User: This target asks a binder to do two chemical jobs at once: cover aromatic rings and prolines that prefer to be shielded from water, and satisfy the histidines, serines and acidic side chains around them. It is an RRM domain-containing protein from the Colletotrichum orchidearum species complex, and the binder is a 64-residue minibinder. How does the starting design approach the problem?
Target sequence: MWIRNLPPNVTYNSLLGSIRGMGRVYATHINPPDEAKGHKTAAAKLVFFDLDAAQRFYSMASNPARRFIVQGMVAVVQHNRIKSEACDPGGNLSRALNIKGHPSFVNRRSLLGWFGEFFQYNLDEVVTIMHNEEMGEVRVLFGSYRSQAQAAYMALVRSHPPGQPGSLVWSVRYDHDPCA
Starting binder sequence: VESEILQLMMPAFHGKEPEEFLRLFARARRRGELSPSFLRFLRRQAEARAKTNPAFAELLRMLN

Predicted starting complex, target first:
């Protein structure tokens, strides 16, 4: 799916925050306006996990009575080539992670700094659910599952202590994607 | 500094580079930079692993 006529200052938060009731987002990439070519709007590539979700989104955005609006601008949605459509690797995977653990590590600054040592990512939102002396709980919404939430999940799982199920330093799970 | 100690503790669970973990802990403790809650957390980790992981046996001695 290709989206045109986006605000020049569009963010992953504003774009993905305008998508509700469609489905889980597999990948998102925002292209800023190409000022050298006189372009004044941004564009984005959007891939859902499920083909049904992609069809729902296209139908909504193509309907003159509905429209897809991002930051007050009416966006134009086009089909991508079929090879760019999502592969569905599993039903519970998501661009959203819920992370619990010691508050000295399970917090926005520490998690984002640590992830940045391993891979590049784009953020939609980071929500601090709990932060006290004993527990941190954070929800991280990446722009993409592909190579972003998946990479973060794997990094956290690989850091778990071996053979110590009752003494987890932190835990991670895939969480609900607000776009669904 | 507590976050940095936890980040170094991750490879130490697997026996990798435990000396950096222990040096940072010792320095931070001497400087009074570690909260009581963090020290209790590290003690729980050390107690769970001291019998099978030498770095955590050393950590436990430092905490006592």
């Amino acid at each position: 799916m290709w989206i045109r006529n986006l605000p020049p200052n569009v963010t992953y938060n504003s774009l993905l925050g305008s998508i509700r009731g469609m489905g889980r987002v597999y990948a998102t990439h925002i292209n800023p306006p190409d000022e050298a070519k006189g372009h004044k709007t941004a564009a984005a590539k959007l891939v859902f996990f499920d083909l049904d979700a992609a069809q729902r989104f296209y139908s909504m955005a193509s309907n003159p009575a509905r429209r897809f609006i991002v930051q007050g601008m009416v966006a134009v949605v086009q089909h991508n080539r079929i090879k760019s459509e999502a592969c569905d690797p599993g039903g519970n995977l998501s661009r959203a992670l819920n992370i619990k653990g010691h508050p000295s590590f399970v917090n926005r600054r520490s998690l984002l700094g640590w992830f940045g040592e391993f891979f590049q990512y784009n953020l939609d939102e980071v929500v601090t659910i709990m932060h006290n002396e004993e527990m941190g709980e954070v929800r991280v919404l990446f722009g993409s599952y592909r190579s972003q939430a998946q990479a973060a999940y794997m990094a956290l799982v690989r850091s778990h202590p071996p053979g110590q199920p009752g003494s987890l330093v932190w835990s991670v799970r895939y969480d609900h994607d607000p776009c669904a | 500094v507590e976050s940095e100690i936890l980040q170094l503790m991750m490879p130490a669970f697997h026996g990798k580079e435990p000396e950096e973990f222990l040096r940072l802990f010792a320095r931070a403790r001497r400087r009074g930079e570690l909260s009581p809650s963090f020290l209790r957390f590290l003690r729980r980790q050390a107690e769970a692993r001291a019998k099978t992981n030498p770095a955590f046996a050393e950590l436990l001695r430092m905490l006592n």

Advisor: It lays helices 1 and 3 against the target. From helix 1, Leu6, Gln7, Met10 and Phe13 cover nonpolar surface that includes the target's Phe105, Trp114 and Val169. From helix 3, Ser37, Phe38 and Phe41 meet the stretch around the target's His102 and Glu133. Everything said here about structure or binding comes from computational prediction, not from measurement.

User: With respect to the target, is the Leu6Tyr + Gln7Lys + Glu19Asp mutant predicted to bind more tightly than the parent, here the starting design?

Advisor: In the parent, Leu6 packs on the target's His102, Ser104 and Phe105, and Gln7 on its Phe105 and Trp114; Glu19, in helix 2, has no steady contact. Yes, the mutant is predicted to bind much more tightly, and it becomes the parent. Tyr6 now packs on Phe105 and Trp170 and hydrogen-bonds to the backbone of Val169. Lys7 keeps its packing and adds a salt bridge with Glu117, a plausible gain from opposite charges, though the three mutations aren't separated.

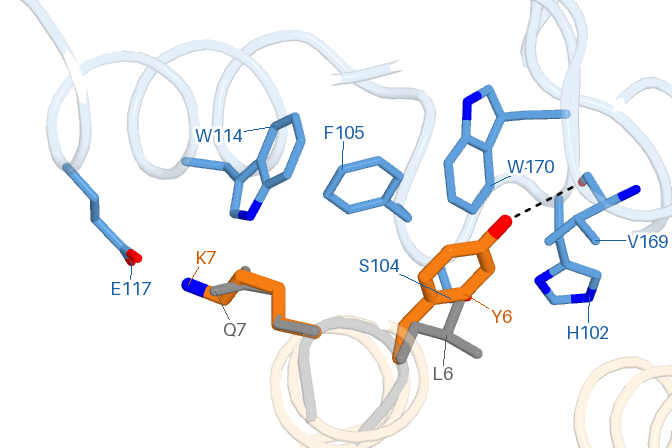
Leu6Tyr and Gln7Lys near the target's Phe105, Trp114, Glu117 and Trp170, with the old side chains gray, the new ones orange and the target's residues blue. These views use one predicted model apiece and draw its polar contacts as dashes; a bond that most other predictions lack is treated as absent in the text.

User: Could Tyr6Met + Phe38Tyr + Phe41Leu give the binder a tighter predicted hold on the target?

Advisor: Tyr6 has the contacts just described. On helix 3, Phe38 packs on the target's His102 and Ser104, and Phe41 on His102 and Val169. No, the predicted hold is much looser, so the parent stays. Met6 still packs on Phe105 but cannot replace tyrosine's hydrogen bond; Tyr38 keeps its neighbors, while Leu41 touches only His102. Lost aromatic and polar character may contribute, but the share of each mutation is unknown.

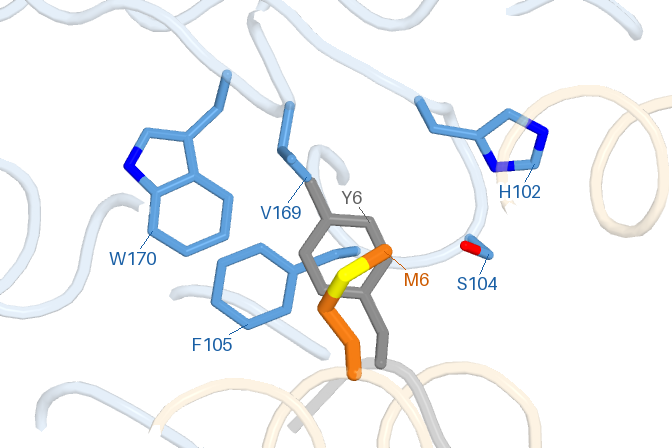
Tyr6Met beside the target's Phe105, Val169 and Trp170.

User: Is the Ser3Asn + Tyr6Asn + Phe13Met mutant predicted to strengthen or weaken binding to the target?

Advisor: All three positions are on helix 1. Ser3 hydrogen-bonds to the target's Ser110, Tyr6 covers Phe105 and Trp170, and Phe13 packs on Pro161 and Val169. The mutant is predicted to weaken binding, and the parent is kept. Asn3 and Met13 hold their old contacts, while Asn6 hydrogen-bonds to Ser104 but loses Trp170. A small polar side chain probably covers aromatic surface less well than tyrosine, though the trial doesn't isolate that mutation.

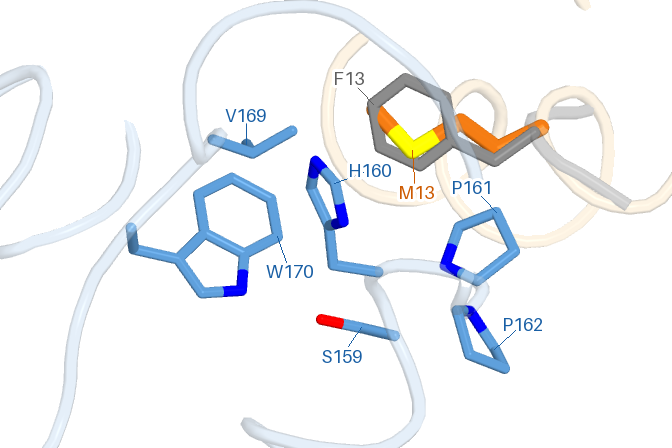
Phe13Met near the target's Pro161 and Val169.

User: Honestly, is Met10His + Phe38Tyr + Gln45Arg bad news for predicted binding?

Advisor: Met10 sits mid-helix 1 against the target's Phe105, Trp114, Ser159 and Trp170. Phe38 packs on His102 and Ser104, and Gln45 hydrogen-bonds to the backbone of Leu168. Yes, predicted binding suffers badly, and the parent is unchanged. The model doesn't settle on a reliable arrangement, so there are no new contacts to interpret. Histidine is more polar than methionine, which may suit this nonpolar surface poorly.

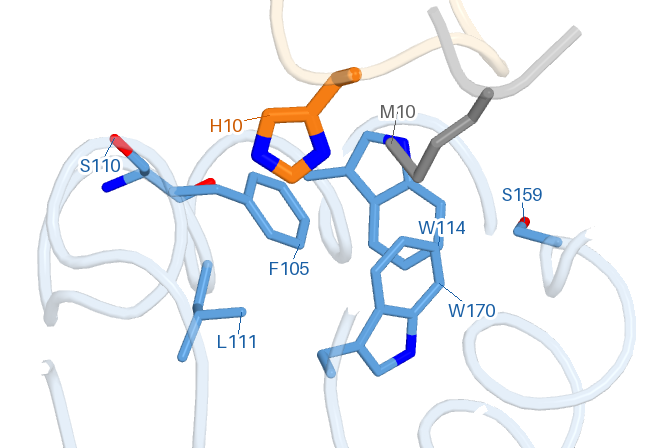
Met10His laid onto the earlier design's pose, near the target's Phe105, Trp114 and Trp170.

User: Is the Glu17Ala + Pro18Gly + Glu20Ala mutant predicted to hold on to the target more tightly?

Advisor: These residues lie in the loop before helix 2 and at that helix's beginning, and none has a steady target contact. Seemingly yes: the predicted grip is tighter, and all three mutations carry forward. The new residues don't touch the target either. Elsewhere, His14 gains a hydrogen bond to the backbone of Ser159, while Tyr6 loses its bond to Val169. The contacts don't explain the gain.

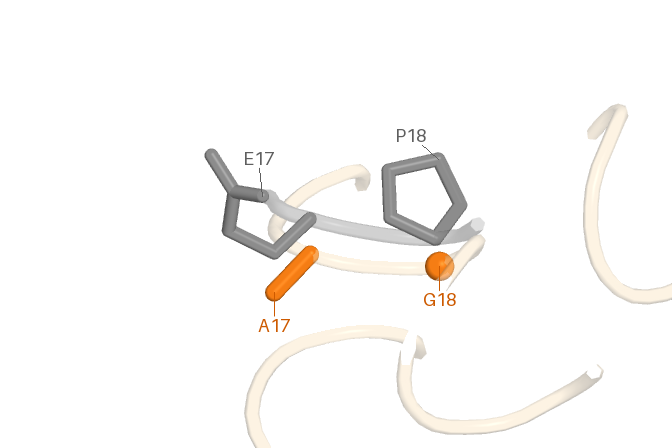
Glu17Ala and Pro18Gly, with no target residue close enough to be drawn.

User: Is the Phe38Tyr + Arg40Leu + Phe41Tyr mutant predicted to bind more tightly than this new parent?

Advisor: On helix 3, Phe38 packs on the target's His102 and Ser104, Arg40 forms a salt bridge with Glu134, and Phe41 packs on His102 and Val169. No; predicted binding is far weaker, and the parent stands. No dependable pose emerges. Leucine has no charge with which to pair with Glu134, one likely cost among three mutations.

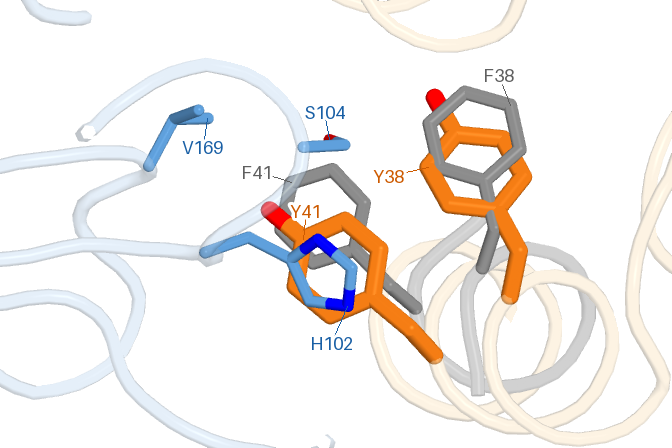
Phe38Tyr and Phe41Tyr around the target's His102, Ser104 and Val169.

User: Could Lys7Glu + Phe38Tyr + Arg40Gln tighten the predicted hold?

Advisor: Lys7 packs on the target's Trp114 and pairs with Glu117, Arg40 pairs with Glu134, and Phe38 covers His102 and Ser104. No, the hold is predicted to be much looser, and the parent remains. The modelled interface is again unreliable. Glu7 would put like charge near Glu117, and Gln40 is neutral, so losing charge pairing is a reasonable suspicion, not a separated cause.

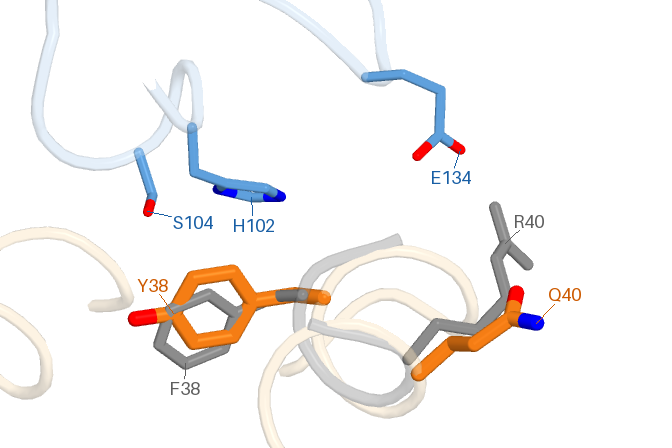
Phe38Tyr and Arg40Gln laid onto the earlier design's pose, near the target's His102, Ser104 and Glu134.

User: Is Ser3Asn alone predicted to strengthen or weaken binding?

Advisor: Ser3, near the start of helix 1, hydrogen-bonds to the target's Ser110. The mutation is predicted to weaken binding greatly, so serine stays. Yet Asn3 keeps that hydrogen bond, and Lys7 and Met10 even pick up packing, while Gln45 loses its packing on Val169. Those contacts don't account for so large a drop.

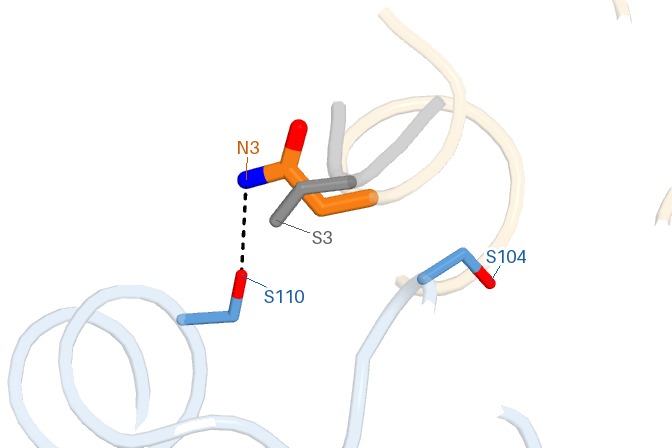
Ser3Asn near the target's Ser104 and Ser110.

User: Is Phe13Tyr bad news for predicted binding?

Advisor: Phe13, on helix 1, packs on the target's Pro161, Val169 and Trp170. Yes, predicted binding suffers heavily, and the parent keeps phenylalanine. Tyr13 touches only Pro161, and Ser3 loses its bond to Ser110. The likely reason is that tyrosine's added hydroxyl is a poor fit for a nonpolar contact.

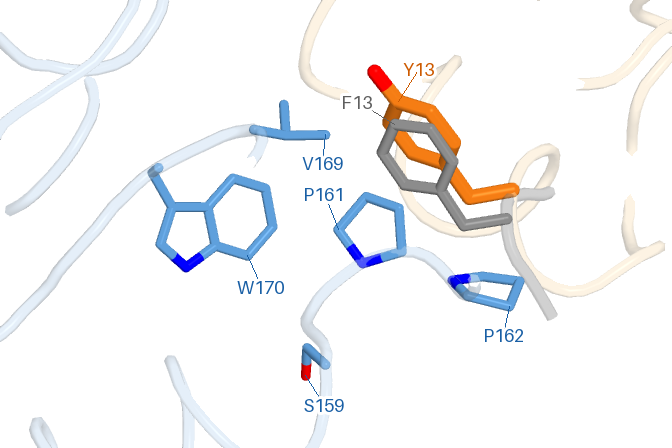
Phe13Tyr beside the target's Pro161, Val169 and Trp170.

User: Is the Pro11Arg mutant predicted to grip the target more tightly?

Advisor: Pro11 is within helix 1 but has no steady target contact. Seemingly yes: binding is predicted to improve, and Arg11 joins the parent. Arg11 doesn't touch the target either, but Tyr6 now packs on and hydrogen-bonds to His160, while Ser3 loses its bond to Ser110. Arginine generally suits a helix better than proline, so the benefit may come through the binder's own fold.

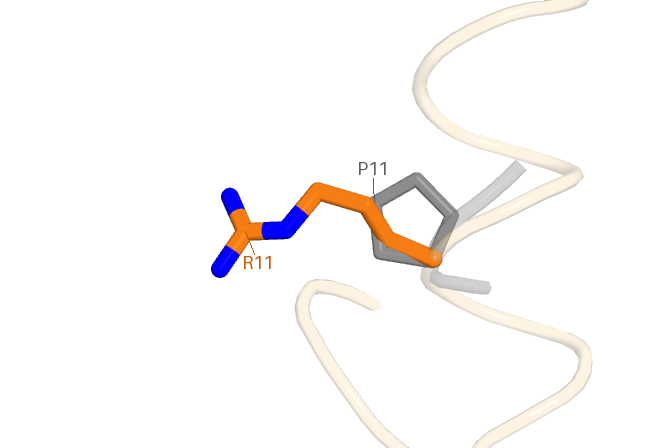
Pro11Arg, with no target residue close enough to be drawn.

User: Is Met10Ile + Arg44Val + Ala48Val predicted to bind more tightly than the parent?

Advisor: Met10 now packs on the target's Phe105, Trp114, Ser159 and His160. On helix 3, Arg44 only grazes Ser167, and Ala48 packs on Gln164 and Ser167. No; binding is predicted to be weaker, and the parent holds. Ile10 loses Ser159 and His160 but gains Trp170, Val44 makes no steady contact, and Val48 moves to Leu168. Isoleucine's shorter reach may matter, but the mutations aren't separated.

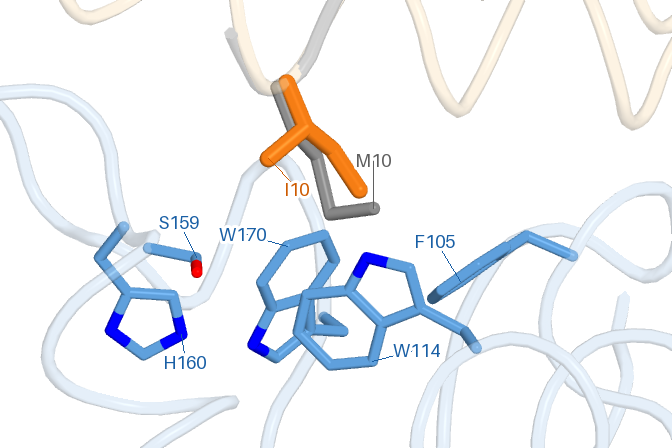
Met10Ile among the target's Phe105, Trp114, Ser159, His160 and Trp170.

User: Could Ser37His + Phe38His + Ala48Tyr improve the predicted hold?

Advisor: Ser37, on helix 3, hydrogen-bonds to the target's His102 and to the backbone of Glu133. Phe38 packs on His102 and Ser104, and Ala48 on Gln164 and Ser167. No, a much looser hold is predicted, and the parent is retained. The new contacts can't be read with confidence. All three replacements change size or polarity at contacting positions, so crowding or lost packing is possible.

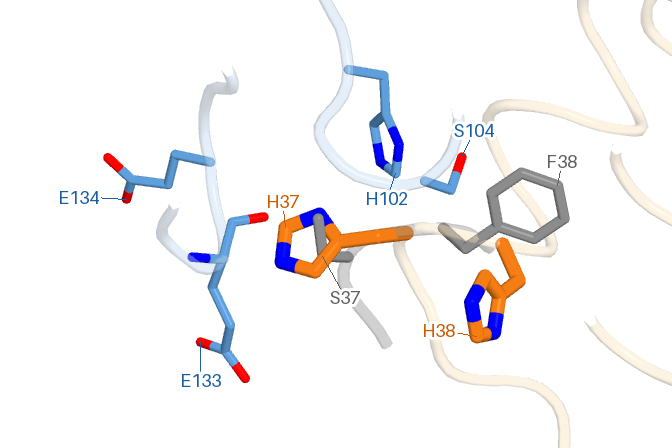
Ser37His and Phe38His near the target's His102, Ser104, Glu133 and Glu134.

User: Is Tyr6Trp + Lys7Thr + Gln45Trp predicted to strengthen or weaken binding?

Advisor: Tyr6 packs on the target's Phe105 and bonds to His160, Lys7 pairs with Glu117, and Gln45 packs on Leu168 and bonds to the backbone of Ser167. Binding is predicted to weaken greatly, leaving the parent in place. The binder shifts: Trp6 and Trp45 both reach Trp170, but Thr7 has no steady contact. More aromatic surface doesn't compensate here; the lost charge pair is one likely cost.

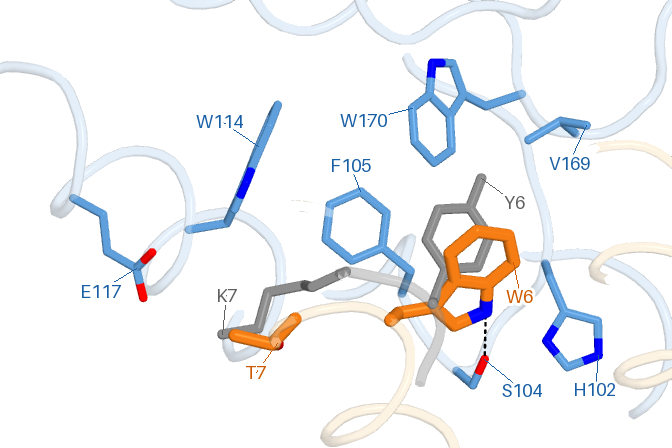
Tyr6Trp and Lys7Thr near the target's Phe105, Trp114, Glu117 and Trp170.

User: Is Phe38Ala by itself bad news for predicted binding?

Advisor: Phe38 packs on the target's His102 and Ser104. Yes, predicted binding falls sharply, so phenylalanine remains. Ala38 makes only marginal contact with His102, the binder shifts, and Tyr6 loses His160. Because this mutation stands alone, the drop points to a need for side-chain bulk here.

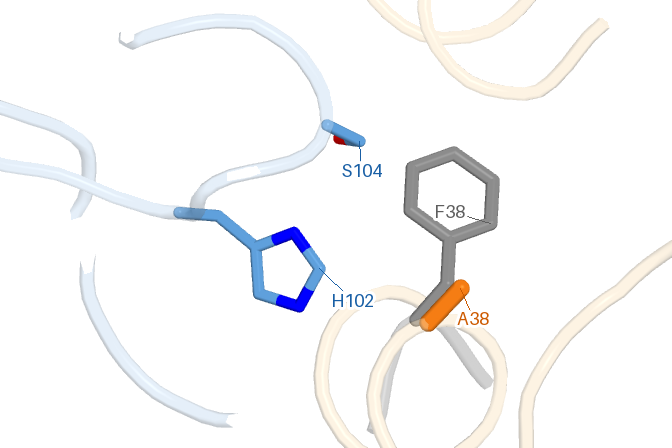
Phe38Ala beside the target's His102 and Ser104.

User: And is the Ser37Ala mutant predicted to hold on more tightly?

Advisor: Ser37 makes hydrogen bonds to the target's His102 and to the backbone of Glu133. Seemingly not; its predicted grip loosens greatly, and serine stays in the parent. Ala37 makes only slight contact with His102, Glu133 and Glu134. Alanine lacks the hydroxyl needed for those side-chain bonds, the likeliest reason for the loss.

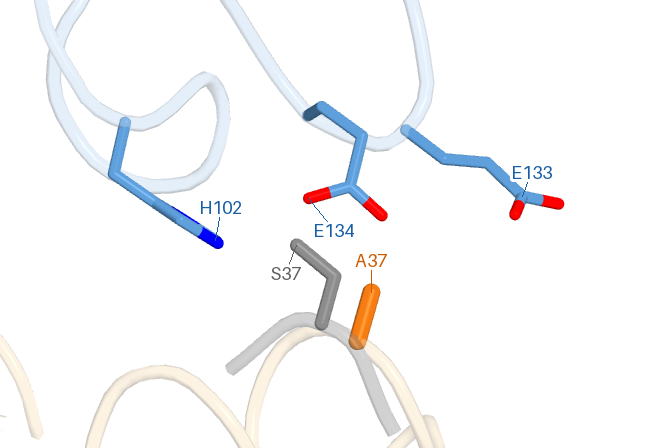
Ser37Ala near the target's His102, Glu133 and Glu134.

User: Is Tyr6Asn + Ala48Arg + Arg49Lys predicted to outbind the parent?

Advisor: Tyr6 contacts the target's Phe105 and His160, Ala48 packs on Gln164 and Ser167, and Arg49 hydrogen-bonds to the backbone of Pro161. No; binding is predicted to be far weaker, and the parent is unchanged. The pose is too uncertain to assign new contacts. Asparagine offers less surface than tyrosine, but the blame can't be divided.

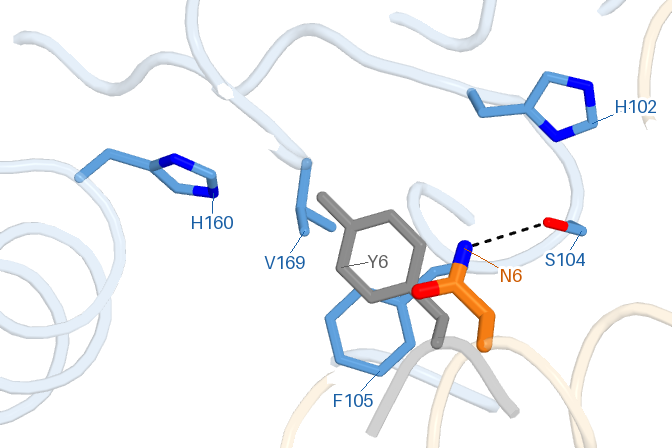
Tyr6Asn near the target's Phe105 and His160.

User: Which design comes out best in the predictions?

Advisor: The best prediction is the parent carrying Leu6Tyr, Gln7Lys, Glu19Asp, Glu17Ala, Pro18Gly, Glu20Ala and Pro11Arg. It is predicted to bind far better than the starting design.
Final binder sequence: VESEIYKLMMRAFHGKAGDAFLRLFARARRRGELSPSFLRFLRRQAEARAKTNPAFAELLRMLN

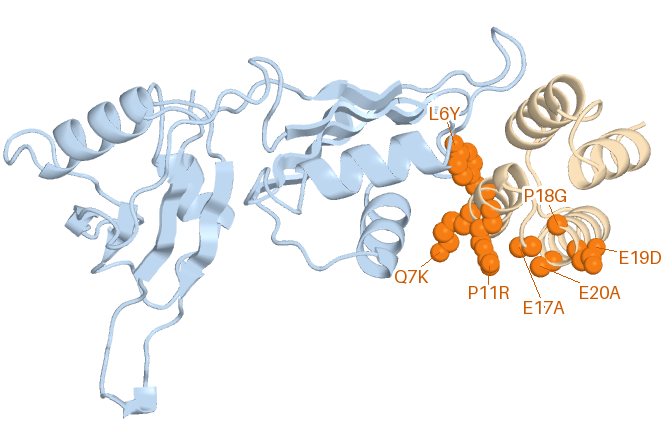
The whole final complex, with the target pale blue, the binder pale orange and the side chains that differ from the start shown as orange spheres.

User: What does this target want from a binder: which positions carry the interface, and what should a designer avoid?

Advisor: The clearest evidence comes from mutations tested alone. The predictions favor phenylalanine at 13 and 38, where added polarity and lost bulk, respectively, are costly, and serine at 37, where a small hydroxyl reaches the target's His102 and Glu133. They also favor serine over asparagine at 3, for reasons the contacts leave open.

Evidence from combined mutations is softer. It favors tyrosine at 6, able to pack and hydrogen-bond; a positive charge at 7 and 40, facing the target's Glu117 and Glu134; and flexible, nonpolar methionine at 10. Phe41, Gln45, Ala48 and Arg49 also seem best left alone, since every mutant that changes them is predicted to be worse. Phe38Tyr recurs only in much weaker combinations, so it is a poor bet, though never tested alone.

Away from the contacts, there is room to improve: Pro11Arg helps by itself in the predictions, as do the changes at 17, 18 and 20 together. What the predictions advise against is removing charge partners, putting polar groups against nonpolar surface, or assuming that a larger aromatic side chain must grip better.